# Nanobody substitutions against a DUF6932 family protein

An aspartate on a helix of the target, a DUF6932 family protein from Methylobacteriaceae, lay amid hydrogen bonds from the starting nanobody's CDR2 loop. All structures and binding effects described here were computed, and none was tested experimentally.

Target sequence: MLAIAQRFGTSIERKAILNGLLDYRHELRARGLGNGFQWIDGSFIENVELNRGRPPADIDIVTVVRRPGGMSADDFGNFIDNNLDIIDPSIIKRQYKVDGYFIDLDADAEIVALDAVYWSGLFSHQRVTSLWKGMLSVSLESDDEEARNHLAEGQNNAQAA

Starting nanobody, numbered sequentially along the chain: QVQLVESGGGLVQAGGSLRLSCAASGSTISKYDMGWYRQAPGKERELVAAISPRGRSTYYADSVKGRFTISRDNAKNTVYLQMNSLKPEDTAVYYCAARNIFTPDDYWGQGTQVTVSS

Co-folded model of the target and the binder:
């Protein structure tokens, strides 16, 4: 997370999005969704200020995670049902500026493989041009406190890059 | 795939009530987060209310909290929005949506008009 904050936390708008992501990651861990990683993509990892003349509005995230405490598929269904505020894509986008979806690593291996292929294909291309682009991967257990401290140090000196 | 049809819209006086229904076909909605959205002319579509697949968690926009109630009947494959104490600001086209948490494959209804006169 620190490296992402240093590279992409270059504006007030980008810092707000990254603080939202750090808040979201904190909530995920607090509810037992800390065993996995996230894929990061979309306009946030592109220079859209230069290419489109505007900052990114959100950050595209896929949370690739194991079920909390080794819970059964039915218990995980109940977990999802009780945690709408960190699960529903529309609520996550409103609350955290995260365009977020999930891969359940404890699902059937074929389902996990199909979901991984879907997201890898979508994230590997620019939506408009269909050109290949990279995506980022970050552990849910990472240097989030250092990243937040870095963003806070720059908050009073939000300079144009 | 899921097909969604909204009903129950219409013209109502301020302070009145309406109940919207969203009937689903093609597949069961029991695995989806269901939501009601609205769009006023010249404005962006906004989330009004959402309900978890089994109905244990709900969400409401601040502008409708305490006035609107989302519910679902998975046996009838239907979602409801009870709208009470309606205001002119609630005037919009209301859409039902089924949201997948694993992929961005959303299903949307055609919308139903709600008009609140002062």
């Amino acid at each position: 997370m620190l490296a992402i904050a240093q590279r992409f936390g270059t504006s007030i708008e980008r810092k707000a999005i990254l603080n939202g992501l750090l808040d979201y990651r904190h909530e995920l861990r607090a509810r037992g969704l800390g065993n996995g990683f996230q894929w990061i993509d979309g306009s946030f990892i592109e220079n859209v200020e230069l290419n489109r003349g505007r900052p990114p509005a959100d950050i595209d995230i896929v949370t690739v995670v194991r079920r909390p405490g080794g819970m059964s598929a039915d218990d995980f269904g109940n977990f999802i049902d009780n945690n709408l505020d960190i699960i529903d894509p529309s609520i996550i986008k409103r609350q955290y500026k995260v365009d977020g979806y999930f891969i359940d690593l404890d699902a059937d291996a074929e389902i996990v493989a199909l979901d991984a292929v879907y997201w890898s294909g979508l994230f590997s291309h620019q939506r408009v041009t269909s050109l290949w682009k990279g995506m980022l991967s970050v552990s849910l257990e990472s240097d989030d406190e250092e990243a937040r401290n870095h963003l806070a140090e720059g908050q009073n000196n939000a300079q144009a890059a | 795939q899921v097909q969604l049809v909204e009903s129950g819209g219409g013209l109502v006086q301020a302070g009145g009530s309406l109940r919207l229904s969203c009937a689903a076909s093609g597949s069961t909605i029991s695995k989806y987060d269901m939501g009601w959205y609205r769009q006023a002319p010249g404005k962006e579509r906004e989330l009004v209310a959402a309900i978890s697949p089994r109905g244990r968690s709900t969400y409401y926009a601040d502008s409708v909290k305490g006035r609107f109630t989302i519910s679902r009947d998975n046996a009838k494959n239907t979602v409801y929005l009870q709208m009470n104490s309606l205001k002119p600001e609630d005037t919009a086209v209301y859409y039902c949506a089924a949201r997948n948490i694993f992929t961005p494959d959303d299903y949307w209804g055609q919308g139903t008009q709600v008009t609140v006169s002062s």

That aspartate was Asp81. Nearby, the target's Leu84 and Ile91 offered a hydrophobic patch, while its Tyr101, Phe102, Tyr118 and Trp119 met CDR3. Each variant was made from the best design so far, called the template, and compared with it. All substitutions were in the binder.

## CDR3 and the aromatic surface

Introducing Phe102 to Tyr and Pro104 to Arg gave tighter predicted binding. Tyr102 kept its predecessor's packing against target Phe102 and backbone hydrogen bond to Trp119. Pro104 had rested on the target's aromatic rings; Arg104 still touched Tyr101 and Trp119, reached Leu122, and formed salt bridges with Asp60 and Asp99. This charge pairing plausibly helped, although neither substitution was tested alone. Both entered the template.

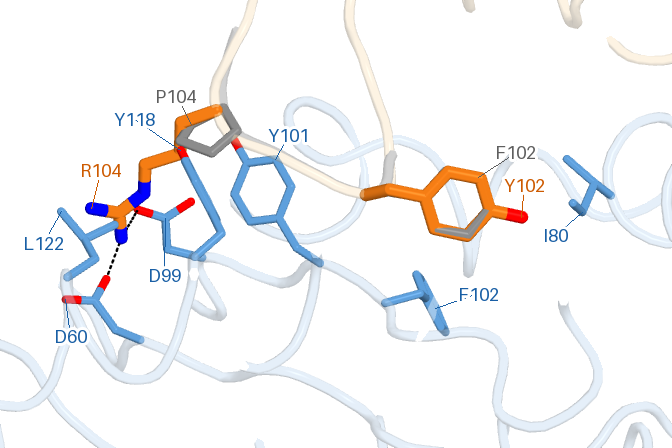
Pro104 to Arg and Phe102 to Tyr near target Asp60, Asp99, Tyr101 and Phe102, with old side chains gray, new ones orange and target residues blue. Only one of the repeated predictions is pictured each time, with dashes for its possible hydrogen bonds; the discussion ignores those that don't recur across predictions.

## CDR2 and its surroundings

With Tyr59 changed to Phe, the modelled complex was about as stable as before. The hydrogen bond to target Arg94 disappeared, but the ring packed against both Ile91 and Arg94, suggesting that the hydroxyl was dispensable. Tyr59 was retained.

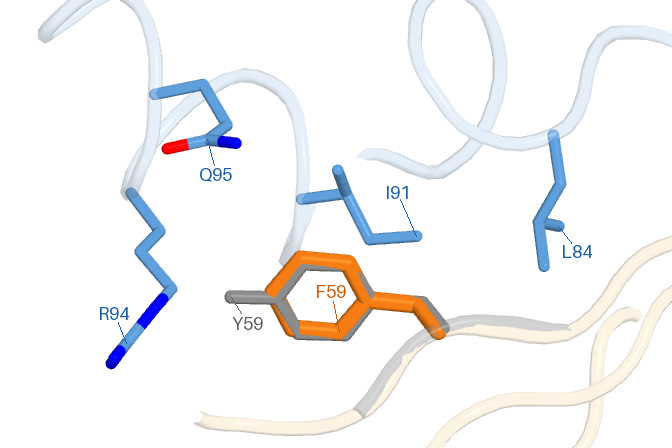
Tyr59 to Phe beside target Ile91 and Arg94.

Against the template, Ala50 to Phe with Gly55 to Lys was predicted to be far weaker. No reliable binding arrangement emerged. Ala50 had only grazed target Leu84 and Ile91, and the backbone of Gly55 had bonded to Asp81. A bulky ring might have crowded the patch, or losing glycine might have strained the loop. Neither substitution was kept.

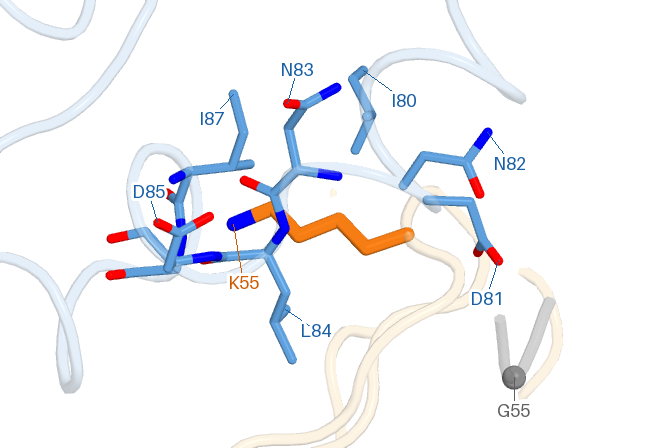
Gly55 to Lys near target Asp81 and Asn82, with the variant overlaid on the earlier design's pose.

Introducing Ala50 to Val tightened predicted binding. Valine packed against target Leu84, Asp88 and Ile91, and binder Ser52 also came to touch Leu84. A small, branched hydrophobic side chain apparently filled space that alanine had left open, outweighing some hydrogen bonds lost by binder Ser57. Val50 joined the template.

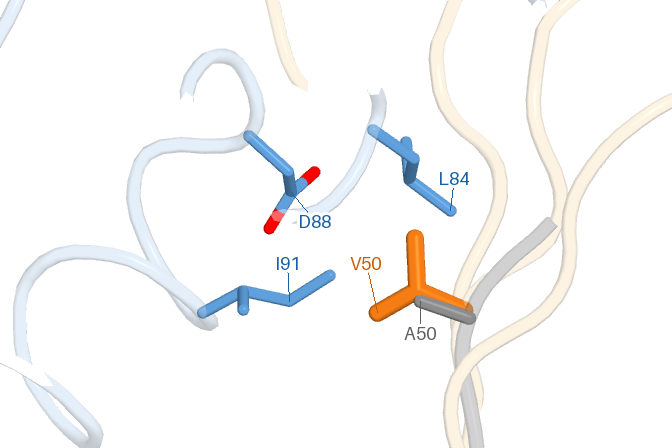
Ala50 to Val among target Leu84, Asp88 and Ile91.

When the binder acquired Val50 to Ala and Arg54 to Lys, the computed complex was less stable. Alanine gave up the close hydrophobic packing. Lysine kept arginine's hydrogen bonds to target Asn78 and Asp81 but lost its salt bridge with Asp74. Undoing the valine was a likely cause, given its earlier benefit, and the template stood.

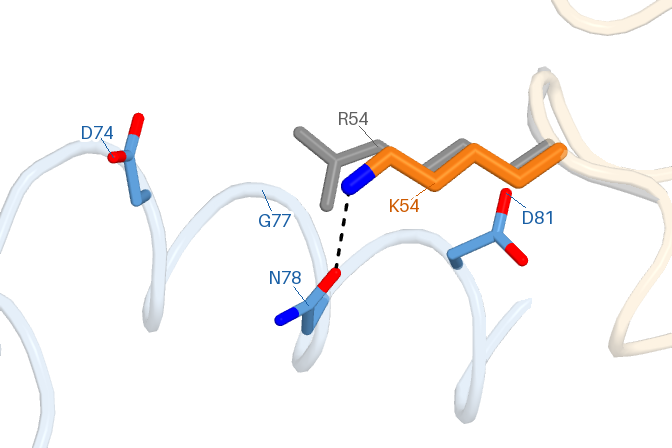
Arg54 to Lys near target Asp74, Asn78 and Asp81.

Compared with the template, Asp33 to Pro in CDR1 with Arg54 to Lys was predicted to be roughly equivalent. Proline removed a negative charge close to target Asp88 and packed against Leu84, while lysine again missed Asp74. The effects could have cancelled, or both could have been small. The pair was not adopted.

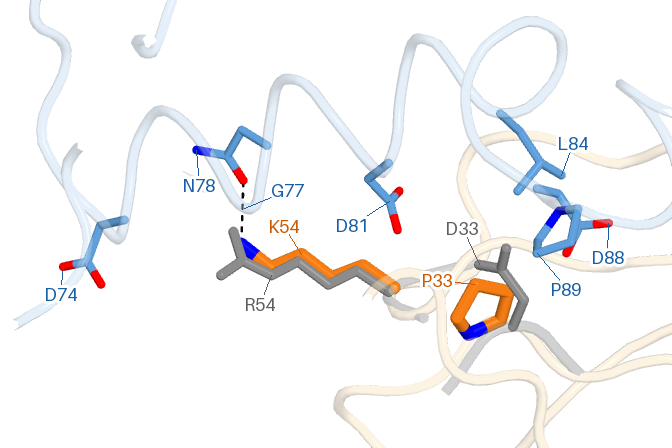
Arg54 to Lys and Asp33 to Pro, with target Asp74, Asp81, Leu84 and Asp88.

Introducing Val50 to Ala and Arg56 to Gly loosened predicted binding. Glycine kept the backbone bond to target Asp81 but lost arginine's packing there and its hydrogen bond to Asn78. Because the valine's packing vanished too, the cost of removing Arg56 remained unknown. Both template residues stayed.

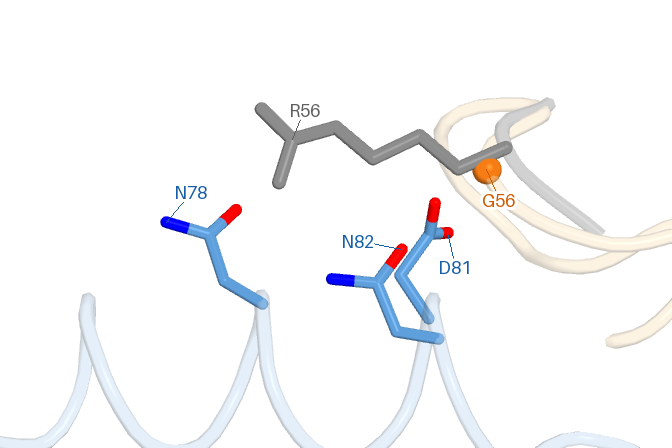
Arg56 to Gly near target Asn78, Asp81 and Asn82.

With Arg54 to Lys alone, the complex was expected to be about as stable as before. Lysine still bonded to target Asn78 and packed against Asp81, so the lost Asp74 salt bridge appeared inessential. In hindsight, this pointed to Val50 to Ala as the liability in the earlier pairing and suggested that Asp33 to Pro had done little. Arg54 remained.

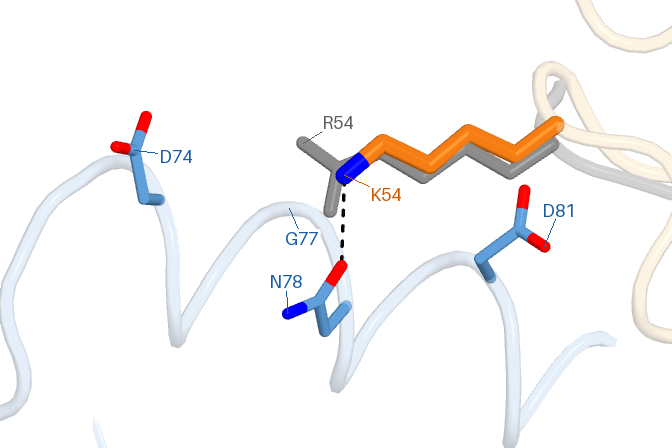
Arg54 to Lys alongside target Asp74, Gly77, Asn78 and Asp81.

## CDR3 and the neighboring CDR2 loop

Relative to the template, Asn100 to Thr was about equivalent in predicted affinity. Either side chain only brushed target Pro89 and Tyr101, consistent with a peripheral position. The template was unchanged.

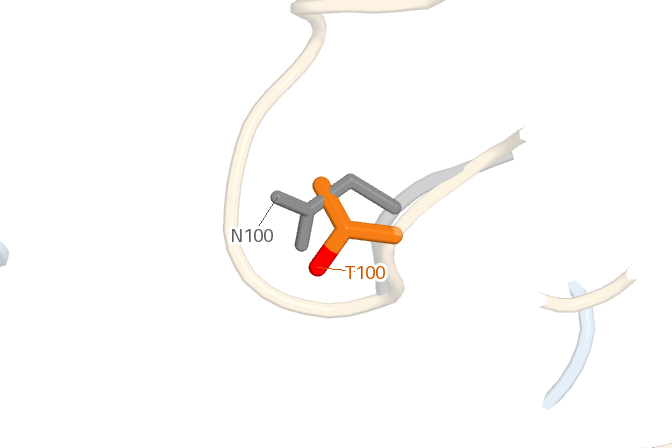
Asn100 to Thr, with no target residue near enough to be drawn.

Introducing Pro53 to Val and Tyr102 to Arg gave looser predicted binding. Valine made a backbone hydrogen bond to target Asp81, which proline had scarcely touched. Arginine gained a salt bridge with Asp115 but gave up the aromatic packing against target Phe102. Losing either that packing or proline's rigidity might have been responsible, and both substitutions were dropped.

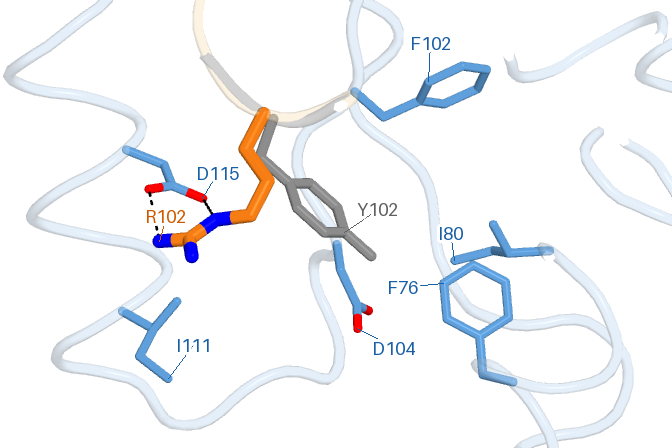
Tyr102 to Arg near target Phe102, Asp104 and Asp115.

## The helix around Asp81

Once the binder carried Arg54 to Ser, the modelled complex was less stable. Serine bonded to target Asp81, and binder Arg56 formed a salt bridge with it, but position 54 no longer reached Asp74, Gly77 or Asn78. Since lysine had been tolerated, the missing Asn78 bond or positive charge seemed the likelier cause. Serine was not kept.

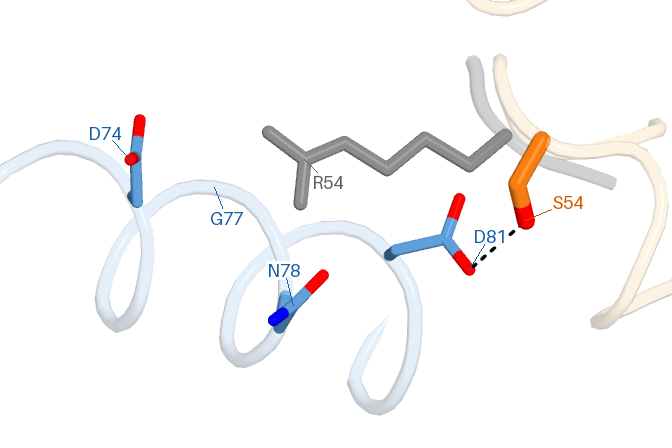
Arg54 to Ser opposite target Asp74, Asn78 and Asp81.

Against the template, Ser52 to His was predicted to be far weaker. The model yielded no dependable pose. Serine had bonded to both the side chain and backbone of target Asp81 while touching Leu84, a snug setting that probably could not hold an imidazole ring. Ser52 stayed.

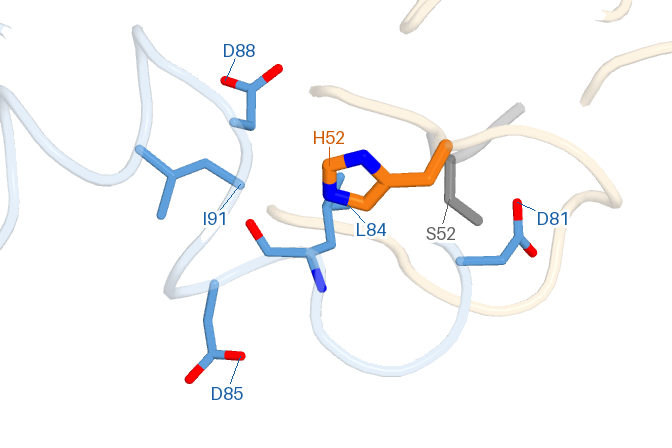
Ser52 to His near target Asp81 and Leu84, with the variant superimposed on the earlier design's pose.

Introducing Pro53 to Asn loosened predicted binding. Asparagine added a backbone bond to target Asp81, but binder Ser52 and Gly55 each lost a bond to that residue. Proline may have held the loop in shape despite making little contact, which would also fit the earlier variant containing Val53. It was retained.

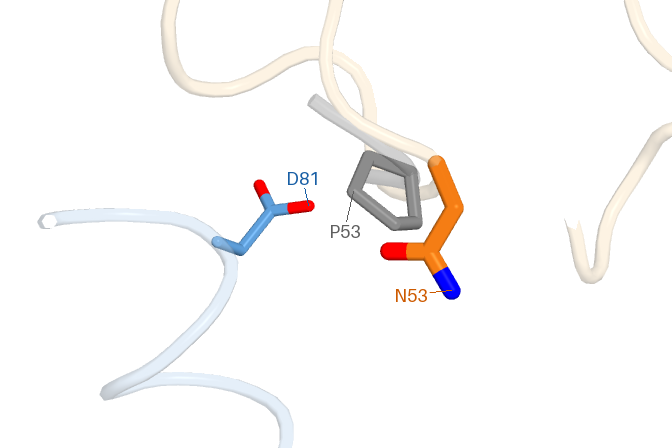
Pro53 to Asn beside target Asp81.

With Arg54 changed to His, the computed complex was less stable. Histidine kept the packing and backbone bond at target Asp81 but, like serine, missed Asp74 and Asn78. Shorter and usually uncharged, it seemed to lack what arginine and lysine shared. The template stood.

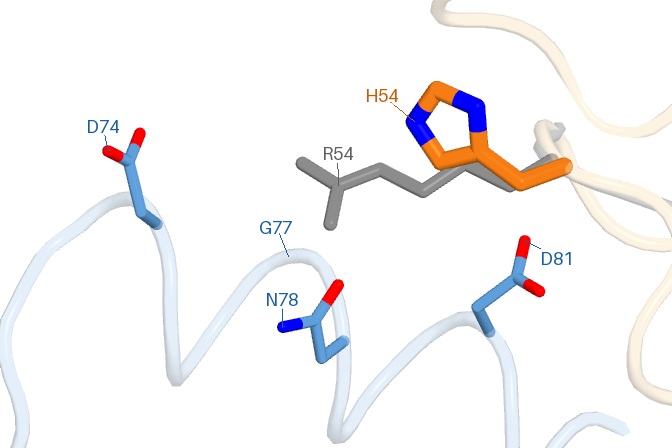
Arg54 to His facing target Asp74, Asn78 and Asp81.

Compared with the template, now carrying Val50, Tyr59 to Phe was about equivalent in predicted binding. Hydrogen bonds to target Arg94 and Gln95 were lost while packing against Ile91 and Arg94 persisted, again suggesting little need for the hydroxyl. Tyr59 was kept.

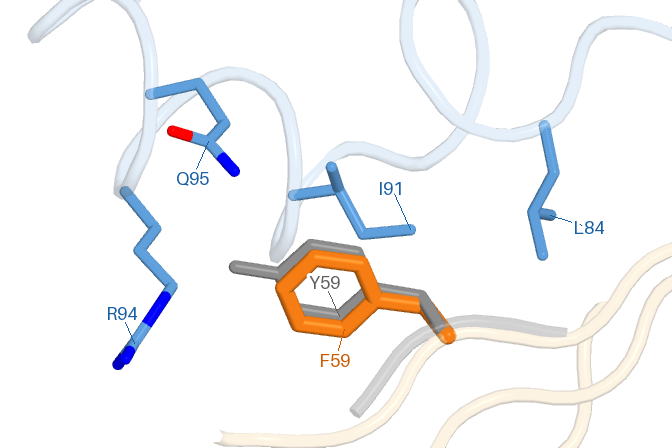
Tyr59 to Phe near target Ile91, Arg94 and Gln95.

## The resulting interface

The best design combined Ala50 to Val, Phe102 to Tyr and Pro104 to Arg. It was predicted to bind far better than the starting nanobody, with a confidently modelled interface.

Final sequence: QVQLVESGGGLVQAGGSLRLSCAASGSTISKYDMGWYRQAPGKERELVAVISPRGRSTYYADSVKGRFTISRDNAKNTVYLQMNSLKPEDTAVYYCAARNIYTRDDYWGQGTQVTVSS

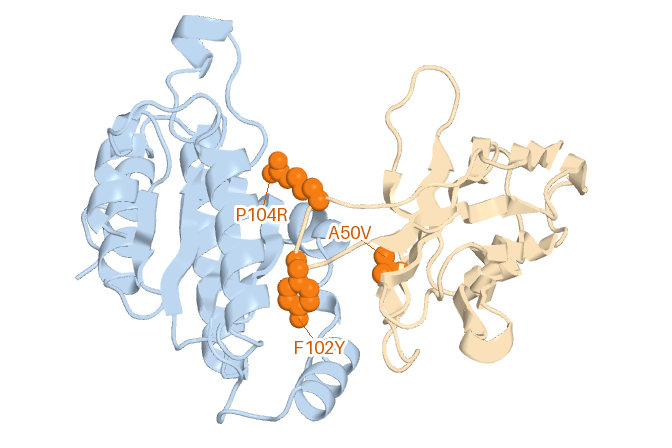
The final complex, with the target pale blue, the binder pale orange and side chains differing from the start shown as orange spheres.

The predictions favored a CDR2 fitted around target Asp81, with a small hydrogen-bonding serine at binder position 52, proline at 53, and a long, positive side chain at 54 that reached Asn78. Valine at 50 suited the Leu84 and Ile91 patch, and either tyrosine or phenylalanine served at 59. In CDR3, they favored tyrosine at 102 against target Phe102 together with arginine at 104 beside Asp60 and Asp99.

They disfavored alanine at 50, histidine at 52, asparagine at 53, and serine or histidine at 54. Phe50 with Lys55, and Val53 with Arg102, were unfavorable as pairs. Close fit appeared to matter more than any one salt bridge, since losing the bridge to target Asp74 was tolerated and gaining one to Asp115 did not secure an improvement.